Antibody mutations at the surface of a RidA family protein

The surface this antibody covers on its target, a RidA family protein from Minwuia, is mostly loops, some polar and acidic and one largely hydrophobic, with aromatic residues on a helix alongside.

The target sequence is: MKPEMIVPDGQGWAPKHFHMAPATRAKGMIWMSGVVANQSEAGDGAMEAAIEQAFETIGQTLAAAGSDWDHVVDITSYHTDLDGQMKTFMAVKDRYLKGPDYPAWTAISITALAIPTGVVEIKVTAVEKDG

The starting antibody Fv is: VH: DVQLQESGPSLVKPSQTLSLTCSVTGDSITNGSWSWIRKFPGNRLEYMGYVRRNGNIYYNPSLKSRISITRDTSKNQYYLDLNSVTTEDTATYYCANLFLDYWGQGTLVTVSA VL: DIVLTQSPATLSVTPGNSVSLSCRASQSVINYLHWYQQKSHESPRLLIKYASERASGIPSRFSGSGSGTDFTLSINSVETEDFGMYFCQQALLNPLTFGGGTKLEIK

Structure prediction before any mutation:
């Protein structure tokens, strides 16, 4: 059985121009491409807004794939400045991943993202909701 | 209100090293990521490289063996060194933040014998 | 490197008229395309970020559109203070690159 490609509205650029799926779904599992929180201007408020937008995008992709925040099993966050970003990242993350059951989480520091103004890239794996 | 100011020589001889300083006021340079850009005669802009707030550096591959970007957090300054210059390096040099919404005034450097 | 081609190279306009400036990328930059204005003896000024978002303090007569490879900066009712150079810049991939510029001059 061939995996399904999930393309939420507004993410058609991913398969069309970059030959990648916003998410793939197979056997009840959902693998998302990493979502980059991209900061549009200087300042910590802009960093928070960028991270929040990344989480909004993840939520939209989860919904399109038949999942939700309660069905996320694993998150990896790739930080361009872990020490300077973690407080803000955790604050935003807590607004979407509220518990009491939390996904696995790995956070690491990296030298750079492909997008030069990227703050953090967030990789999510989820399962479908039980129908 | 972050402000950037370039300083350094206006004339450099071929084969020498072009060295410029960017002085940042209004914030600590450890709170931002900082770039060098140059504009050639004829209005062509070239992104030269940057230093991120975590200290990581990127150099444009077209310059990689000749360029060095460093910073001194105690002076709130960052620097450009461009080795082995030729007349083709004559340009107006700008410092700017990574987002390119804050720019210095620019400084013309002429490379001439 | 992602090449940005701006056209026209020079655009002569009478103040009060509207103009459109083109930027074409050699490969998709999604919406990671910014526009700058540079007047004589000044540093570049950010006008439009991410193809269509006006930067802080930029008059509403400036607008941007496009995505992928084709982008447009529009100036509705050009004012005398708008004459100068306009550059597009892609912010998707290193090395960051600029277009060759369009000179907007008085007719």
């Amino acid at each position: 059985m061939k995996p399904e490609m999930i393309v939420p509205d507004g993410q058609g650029w991913a398969p069309k121009h970059f030959h990648m799926a916003p998410a793939t779904r197979a056997k009840g599992m959902i693998w998302m491409s990493g979502v980059v929180a991209n900061q549009s201007e200087a300042g910590d408020g802009a960093m928070e807004a960028a991270i929040e937008q990344a989480f909004e995008t993840i939520g939209q992709t989860l919904a399109a794939a038949g999942s939700d925040w309660d069905h996320v099993v694993d998150i990896t966050s790739y930080h361009t400045d872990l020490d300077g970003q973690m407080k803000t990242f955790m604050a935003v993350k807590d607004r979407y991943l509220k518990g009491p059951d939390y996904p696995a989480w790995t956070a690491i520091s990296i030298t750079a993202l492909a997008i030069p103004t990227g703050v953090v890239e967030i990789k999510v794996t989820a399962v479908e909701k039980d129908g | 209100d972050v402000q950037l100011q370039e300083s350094g020589p206006s004339l450099v001889k071929p084969s020498q090293t072009l060295s410029l300083t960017c002085s940042v006021t209004g914030d600590s340079i450890t709170n931002g990521s900082w770039s060098w850009i140059r504009k050639f005669p004829g209005n062509r802009l070239e992104y030269m490289g940057y230093v991120r707030r975590n200290g990581n550096i990127y150099y444009n591959p077209s310059l990689k063996s000749r360029i060095s970007i460093t910073r001194d957090t105690s002076k709130n300054q960052y620097y450009l060194d461009l080795n082995s210059v030729t007349t083709e390096d004559t340009a107006t040099y700008y410092c700017a933040n990574l987002f390119l919404d804050y720019w210095g005034q620019g400084t013309l450097v002429t490379v001439s014998a | 490197d992602i090449v940005l081609t701006q056209s026209p190279a020079t655009l002569s306009v009478t103040p009060g008229n509207s103009v459109s400036l083109s930027c074409r990328a050699s490969q998709s930059v999604i919406n990671y395309l910014h526009w700058y204005q540079q007047k004589s003896h000044e540093s570049p000024r950010l006008l439009i970020k991410y193809a269509s978002e006006r930067a802080s303090g930029i008059p509403s007569r400036f607008s941007g559109s496009g995505s992928g490879t084709d982008f447009t900066l529009s100036i509705n009712s050009v004012e005398t203070e708008d004459f100068g150079m306009y550059f597009c810049q892609q912010a998707l991939l290193n090395p960051l690159t600029f277009g060759g510029g369009t000179k907007l001059e008085i007719k």

Every structure and binding outcome here comes from a computer prediction, not a measurement. Numbering runs sequentially along each chain, without an antibody numbering scheme. Antibody residues are labelled heavy-chain or light-chain, and the rest belong to the target. Each design is built on, and compared with, the best so far, which we call the working design.

We begin in CDR-L1, where predicted affinity following light-chain Tyr32 to His turns out about unchanged. The tyrosine lies against Asn38 and Ile115. Histidine keeps the Ile115 contact and hydrogen-bonds to Asn38, so a smaller ring seems to serve equally well. We keep the tyrosine.

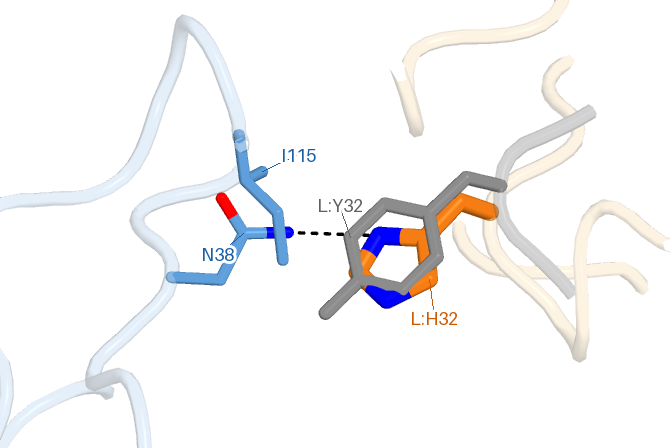
Light-chain Tyr32 to His beside Asn38 and Ile115, with the old side chain gray, the new one orange and target residues blue. Each close-up shows one of several predicted models, with close polar atoms joined by dashes; a bond that most other predictions lack is treated as absent in the text.

For light-chain Leu92 to Tyr, in CDR-L3, the computed verdict is weaker binding. Leucine rests on Phe18 and Ile115, a natural match between greasy side chains. Tyrosine may be too bulky there, but the variant cannot be placed reliably on the target, so that is a guess. Leucine stays.

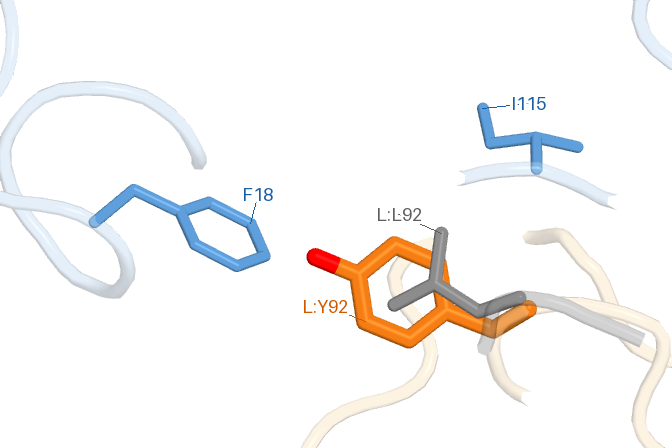
Light-chain Leu92 to Tyr, with Phe18 and Ile115.

The binder bearing light-chain Asn94 to Arg, in the same loop, is predicted to stick better. Asparagine only grazes Ala114 and Pro116, whereas the longer arginine lies against Pro116 and hydrogen-bonds to the Leu113 backbone. Elsewhere, heavy-chain Arg53 gains a salt bridge with Asp44 and heavy-chain Asn54 meets Asp81, while heavy-chain Asn56 loses its packing on Thr111. The benefit may therefore be partly indirect. This becomes the working design.

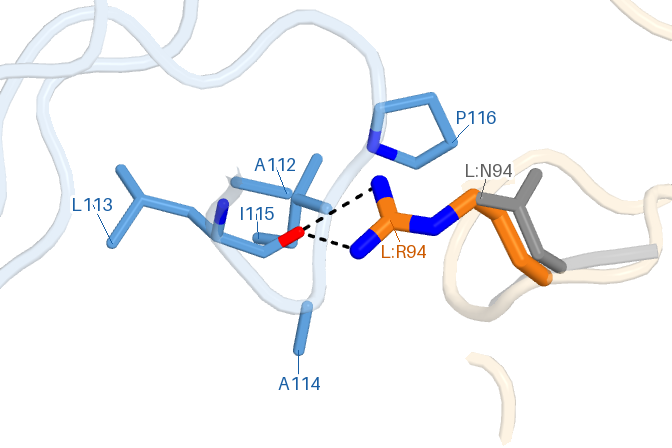
Light-chain Asn94 to Arg along the target stretch from Ala112 to Pro116.

Expected affinity following heavy-chain Phe99 to Tyr and heavy-chain Asp101 to Gln, both in CDR-H3, comes out higher. The new tyrosine still covers Gln39 through Ala42 and Thr117, and adds a hydrogen bond to Gln39. The aspartate has no lasting contact, but glutamine reaches Glu41 and bonds to the Ala42 backbone. Removing a negative charge near Glu41 plausibly helps, though this design cannot divide the credit. Both mutations are carried forward.

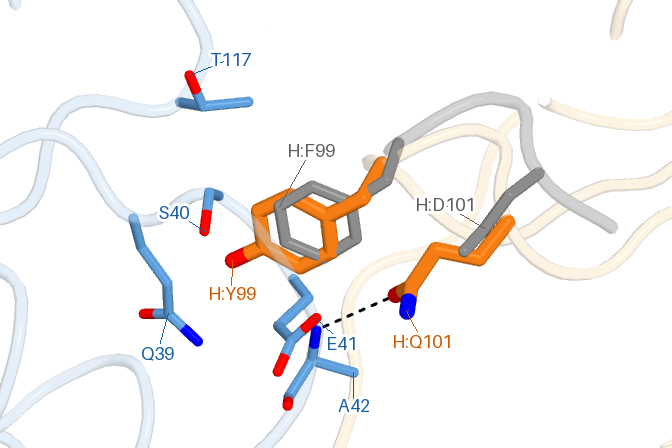
Heavy-chain Phe99 to Tyr and heavy-chain Asp101 to Gln, with Gln39 through Ala42 and Thr117.

With heavy-chain Asn56 to Arg, in CDR-H2, and heavy-chain Tyr99 to Phe, modelled binding is about the same. Arginine replaces a hydrogen bond to the Thr111 backbone with simple packing. Phenylalanine gives up the Gln39 bond but covers the same residues. Unless the mutations offset each other, the ring matters more than its hydroxyl. We take neither.

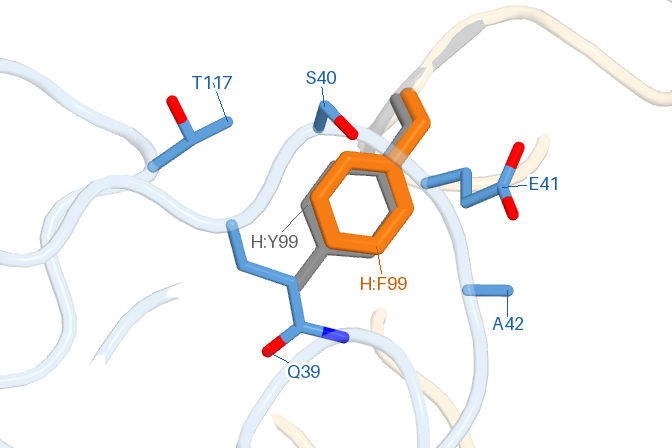
Heavy-chain Tyr99 to Phe, with Gln39 through Ala42 and Thr117.

An antibody carrying light-chain Ala91 to Thr, in CDR-L3, is expected to hold the target less well. Both side chains merely brush Ile115 and Pro116, so the contacts offer no explanation. Perhaps the loop has little room for anything larger. Alanine remains.

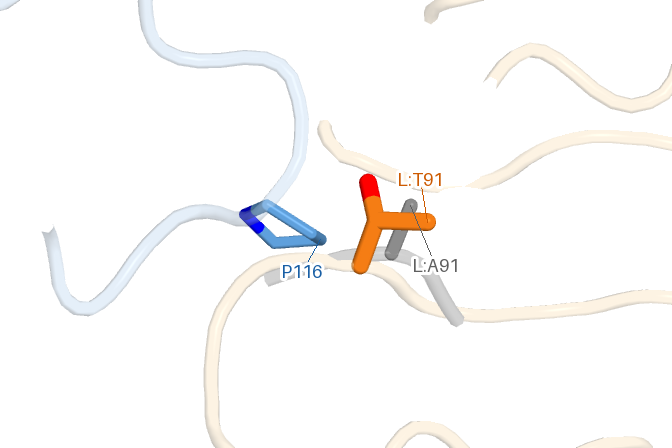
Light-chain Ala91 to Thr near Pro116.

Predicted affinity after heavy-chain Asn54 to Arg, in CDR-H2, is lower. Asparagine bonds to the Thr80 backbone and touches Asp81. Arginine still touches Asp81 but bonds to Ser109 instead. A positive charge beside an aspartate sounds attractive, yet no salt bridge appears, and losing contact with Thr80 may be the cost. The mutation is dropped.

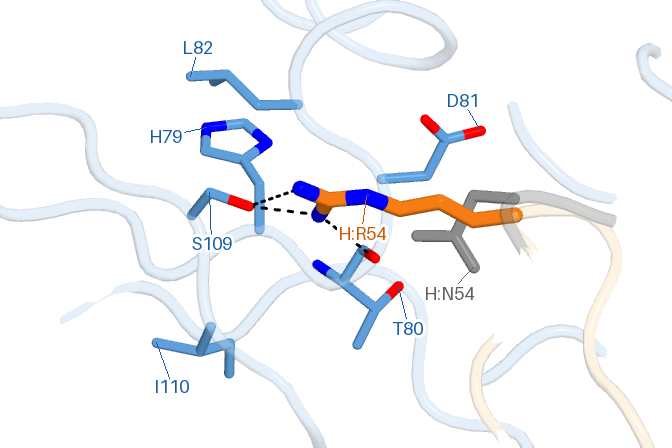
Heavy-chain Asn54 to Arg among Thr80, Asp81, Ser109 and their neighbours.

For heavy-chain Arg52 to Leu, in CDR-H2, together with light-chain Arg94 to Thr, the computed call is much weaker binding. Heavy-chain Arg52 bonds to the backbone at Pro116 and Gly118, which leucine's side chain cannot do, and it scarcely reaches Pro116. The light-chain threonine loses both Leu113 and Pro116. Fresh packing elsewhere, including heavy-chain Tyr50 on Pro116, does not compensate. The lost backbone bonds are likely culprits, though neither mutation is isolated, and both arginines stay.

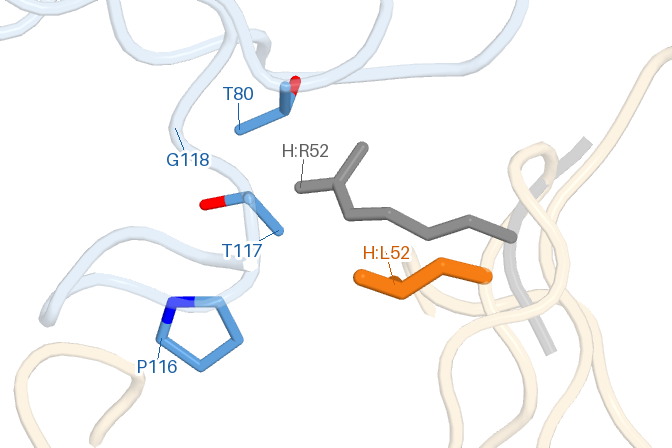
Heavy-chain Arg52 to Leu, with Thr80, Pro116, Thr117 and Gly118.

The binder with heavy-chain Asn97 to Arg, in CDR-H3, and light-chain Ile30 to Pro, in CDR-L1, is predicted to stick far worse. The asparagine hardly meets Ala42, while the isoleucine sits against Trp13 and Phe18. No trustworthy arrangement emerges for the variant. Proline could disturb that hydrophobic contact, or arginine could crowd its own loop. Both are set aside.

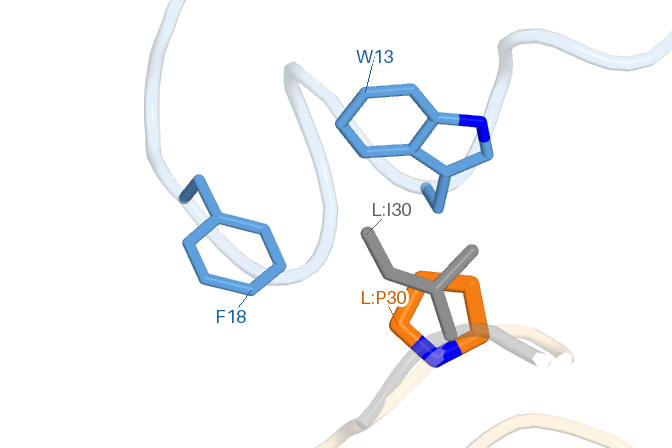
Light-chain Ile30 to Pro beside Trp13 and Phe18, with the variant laid onto the earlier design's pose.

Modelled affinity following heavy-chain Asn54 to Glu and light-chain Leu96 to Met, in CDR-L3, turns out higher. Glutamate gives up the Thr80 backbone bond but lies against Thr80 and Asp81, despite sharing the aspartate's charge. Methionine rests on Pro116, as leucine does. Meanwhile, heavy-chain Arg52 gains a hydrogen bond to Thr80, and heavy-chain Asn56 settles against Thr111 again. These neighbouring gains may outweigh the repulsion, but we cannot say which mutation is responsible. Both enter the working design.

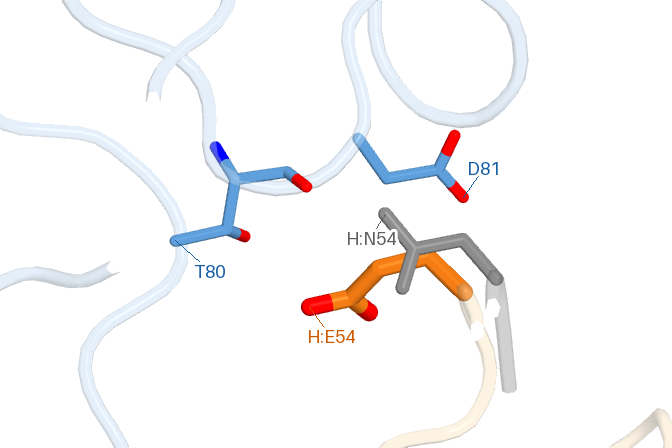
Heavy-chain Asn54 to Glu, with Thr80 and Asp81.

For heavy-chain Tyr99 to Leu plus light-chain Leu93 to Ser, in CDR-L3, the prediction is greatly weakened binding. The new leucine keeps Ser40, Glu41 and Thr117 but loses Gln39 and Ala42. Light-chain position 93 only skims Ala114 and Pro116 either way. That points to the loss of the broad aromatic face, although serine could also alter its loop. We keep neither.

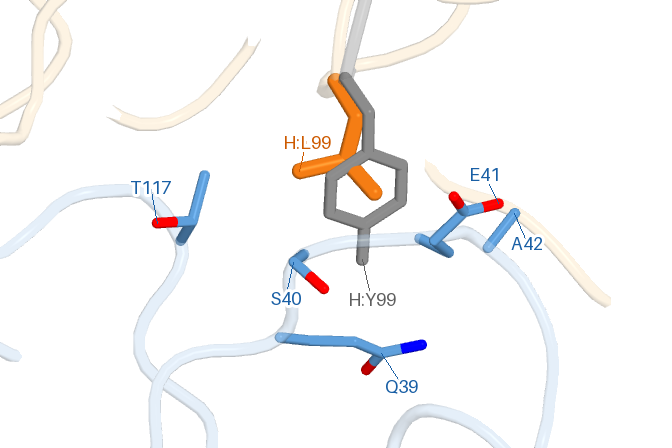
Heavy-chain Tyr99 to Leu, with Gln39 through Ala42 and Thr117.

The antibody bearing light-chain Tyr50 to Trp, in CDR-L2, is expected to grip less well. Tyrosine hydrogen-bonds to Asn38 and leans on Ser40. Tryptophan touches both but makes no such bond, suggesting that this polar spot values a well-placed hydroxyl over a larger ring. Tyrosine stays.

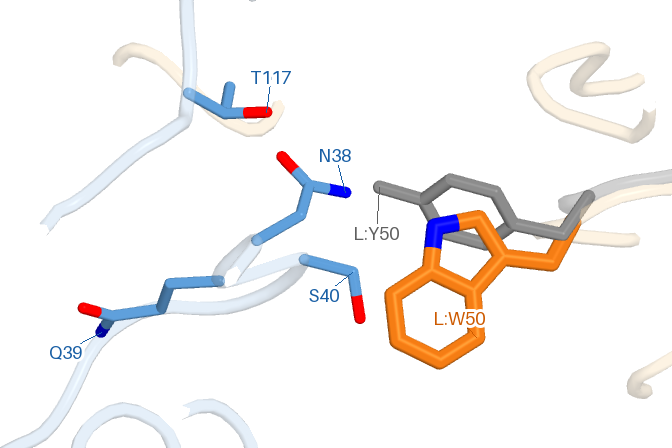
Light-chain Tyr50 to Trp, with Asn38, Gln39, Ser40 and Thr117.

Computed affinity following heavy-chain Asn56 to Leu and light-chain Arg94 to Met is far lower. Leucine touches Thr80 and Thr111, and methionine touches Pro116, but the backbone bonds to Thr111 and Leu113 both disappear. Heavy-chain Gln101 also loses its packing on Glu41, while heavy-chain Glu54 gains a bond to Thr80. Nonpolar side chains may suit these exposed backbone groups poorly, though the blame cannot be split. Both are discarded.

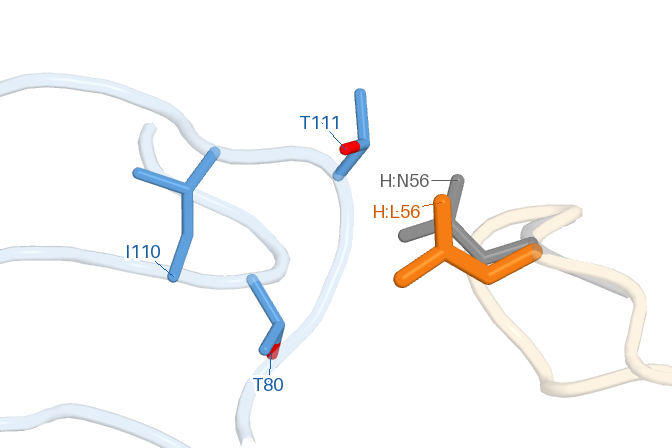
Heavy-chain Asn56 to Leu, with Thr80, Ile110 and Thr111.

For light-chain Tyr32 to Pro, the modelled verdict is much weaker binding. Proline loses Ile115 and only just reaches Asn38. Since histidine is tolerated here, the position probably needs a side chain that spans both residues, and proline may distort the loop as well. The working design stands.

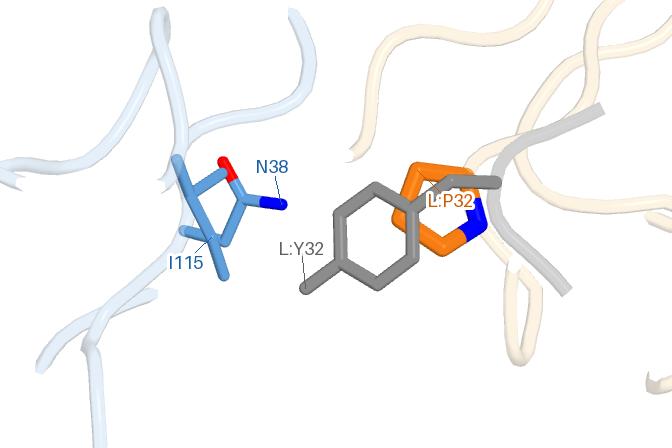
Light-chain Tyr32 to Pro, with Asn38 and Ile115.

The binder bearing light-chain Arg94 to Asn is predicted to stick about as well as the working design. The Leu113 bond goes, as does the packing of heavy-chain Asn56 on Thr111, but asparagine now lies against Pro116. So arginine's earlier advantage seems to depend on its surroundings, and losing its bond is unlikely to explain by itself the large drops when it changed as part of a pair. We retain arginine.

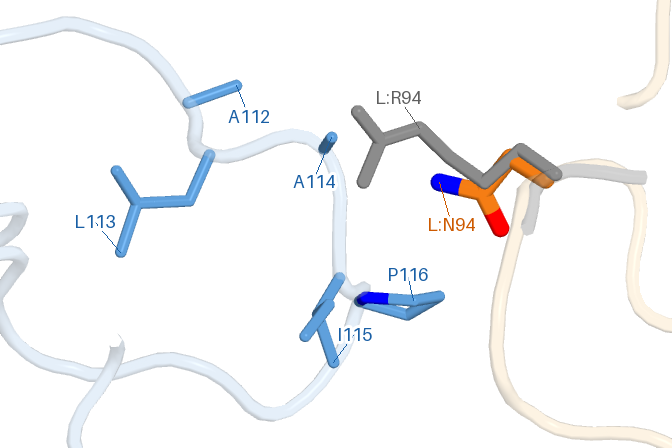
Light-chain Arg94 to Asn along the target stretch from Ala112 to Pro116.

Expected affinity following heavy-chain Gln101 to Tyr and light-chain Ala91 to Tyr turns out far lower. The heavy-chain tyrosine loses glutamine's hold on Glu41 and Ala42. The light-chain tyrosine reaches Thr117, but adds bulk where even threonine is unfavorable. Either could do the damage, and neither is kept.

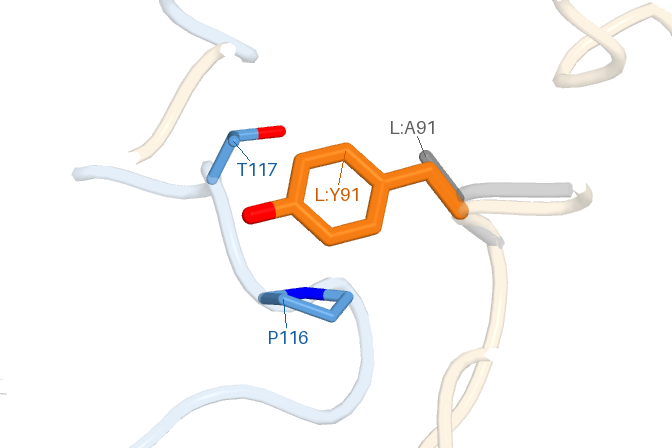
Light-chain Ala91 to Tyr, with Pro116 and Thr117.

The best design overall therefore combines heavy-chain Glu54, Tyr99 and Gln101 with light-chain Arg94 and Met96. It is predicted to bind far better than the start, with a confidently modelled interface.

Its sequence is: VH: DVQLQESGPSLVKPSQTLSLTCSVTGDSITNGSWSWIRKFPGNRLEYMGYVRREGNIYYNPSLKSRISITRDTSKNQYYLDLNSVTTEDTATYYCANLYLQYWGQGTLVTVSA VL: DIVLTQSPATLSVTPGNSVSLSCRASQSVINYLHWYQQKSHESPRLLIKYASERASGIPSRFSGSGSGTDFTLSINSVETEDFGMYFCQQALLRPMTFGGGTKLEIK

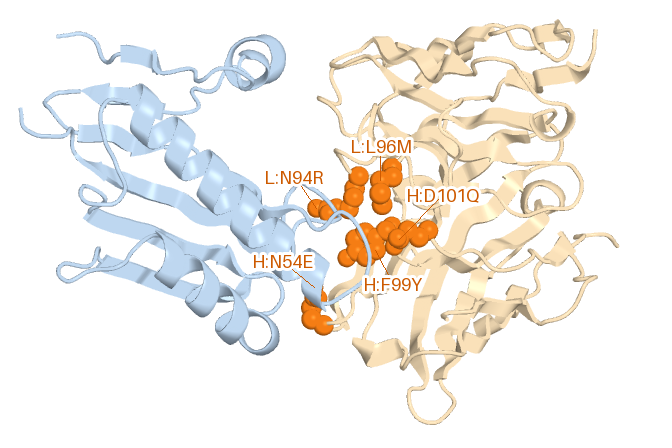
The final complex, with the target pale blue, the binder pale orange and the side chains that differ from the start as orange spheres.

So what does this target want? Over Trp13, Phe18 and Ile115, the predictions favor keeping the aliphatic light-chain Ile30 and Leu92, with tyrosine or histidine at light-chain 32 spanning Asn38 and Ile115. From Asn38 to Ala42, they favor light-chain Tyr50 for its hydrogen bond, an aromatic ring at heavy-chain 99 and a neutral, polar glutamine at heavy-chain 101. Salt bridges from light-chain Lys49 to Glu41 and heavy-chain Arg53 to Asp44 are present, though untested.

Along Thr111 to Gly118, the predictions favor polar partners for the backbone, notably heavy-chain Arg52 and Asn56, and arginine or asparagine at light-chain 94. They also favor light-chain Met96 on Pro116 together with heavy-chain Glu54 on Thr80. They argue against arginine at heavy-chain 54, extra bulk at light-chain 50, 91 and 92, and proline in place of the CDR-L1 contacts. Lessons drawn only from paired mutations remain the least certain.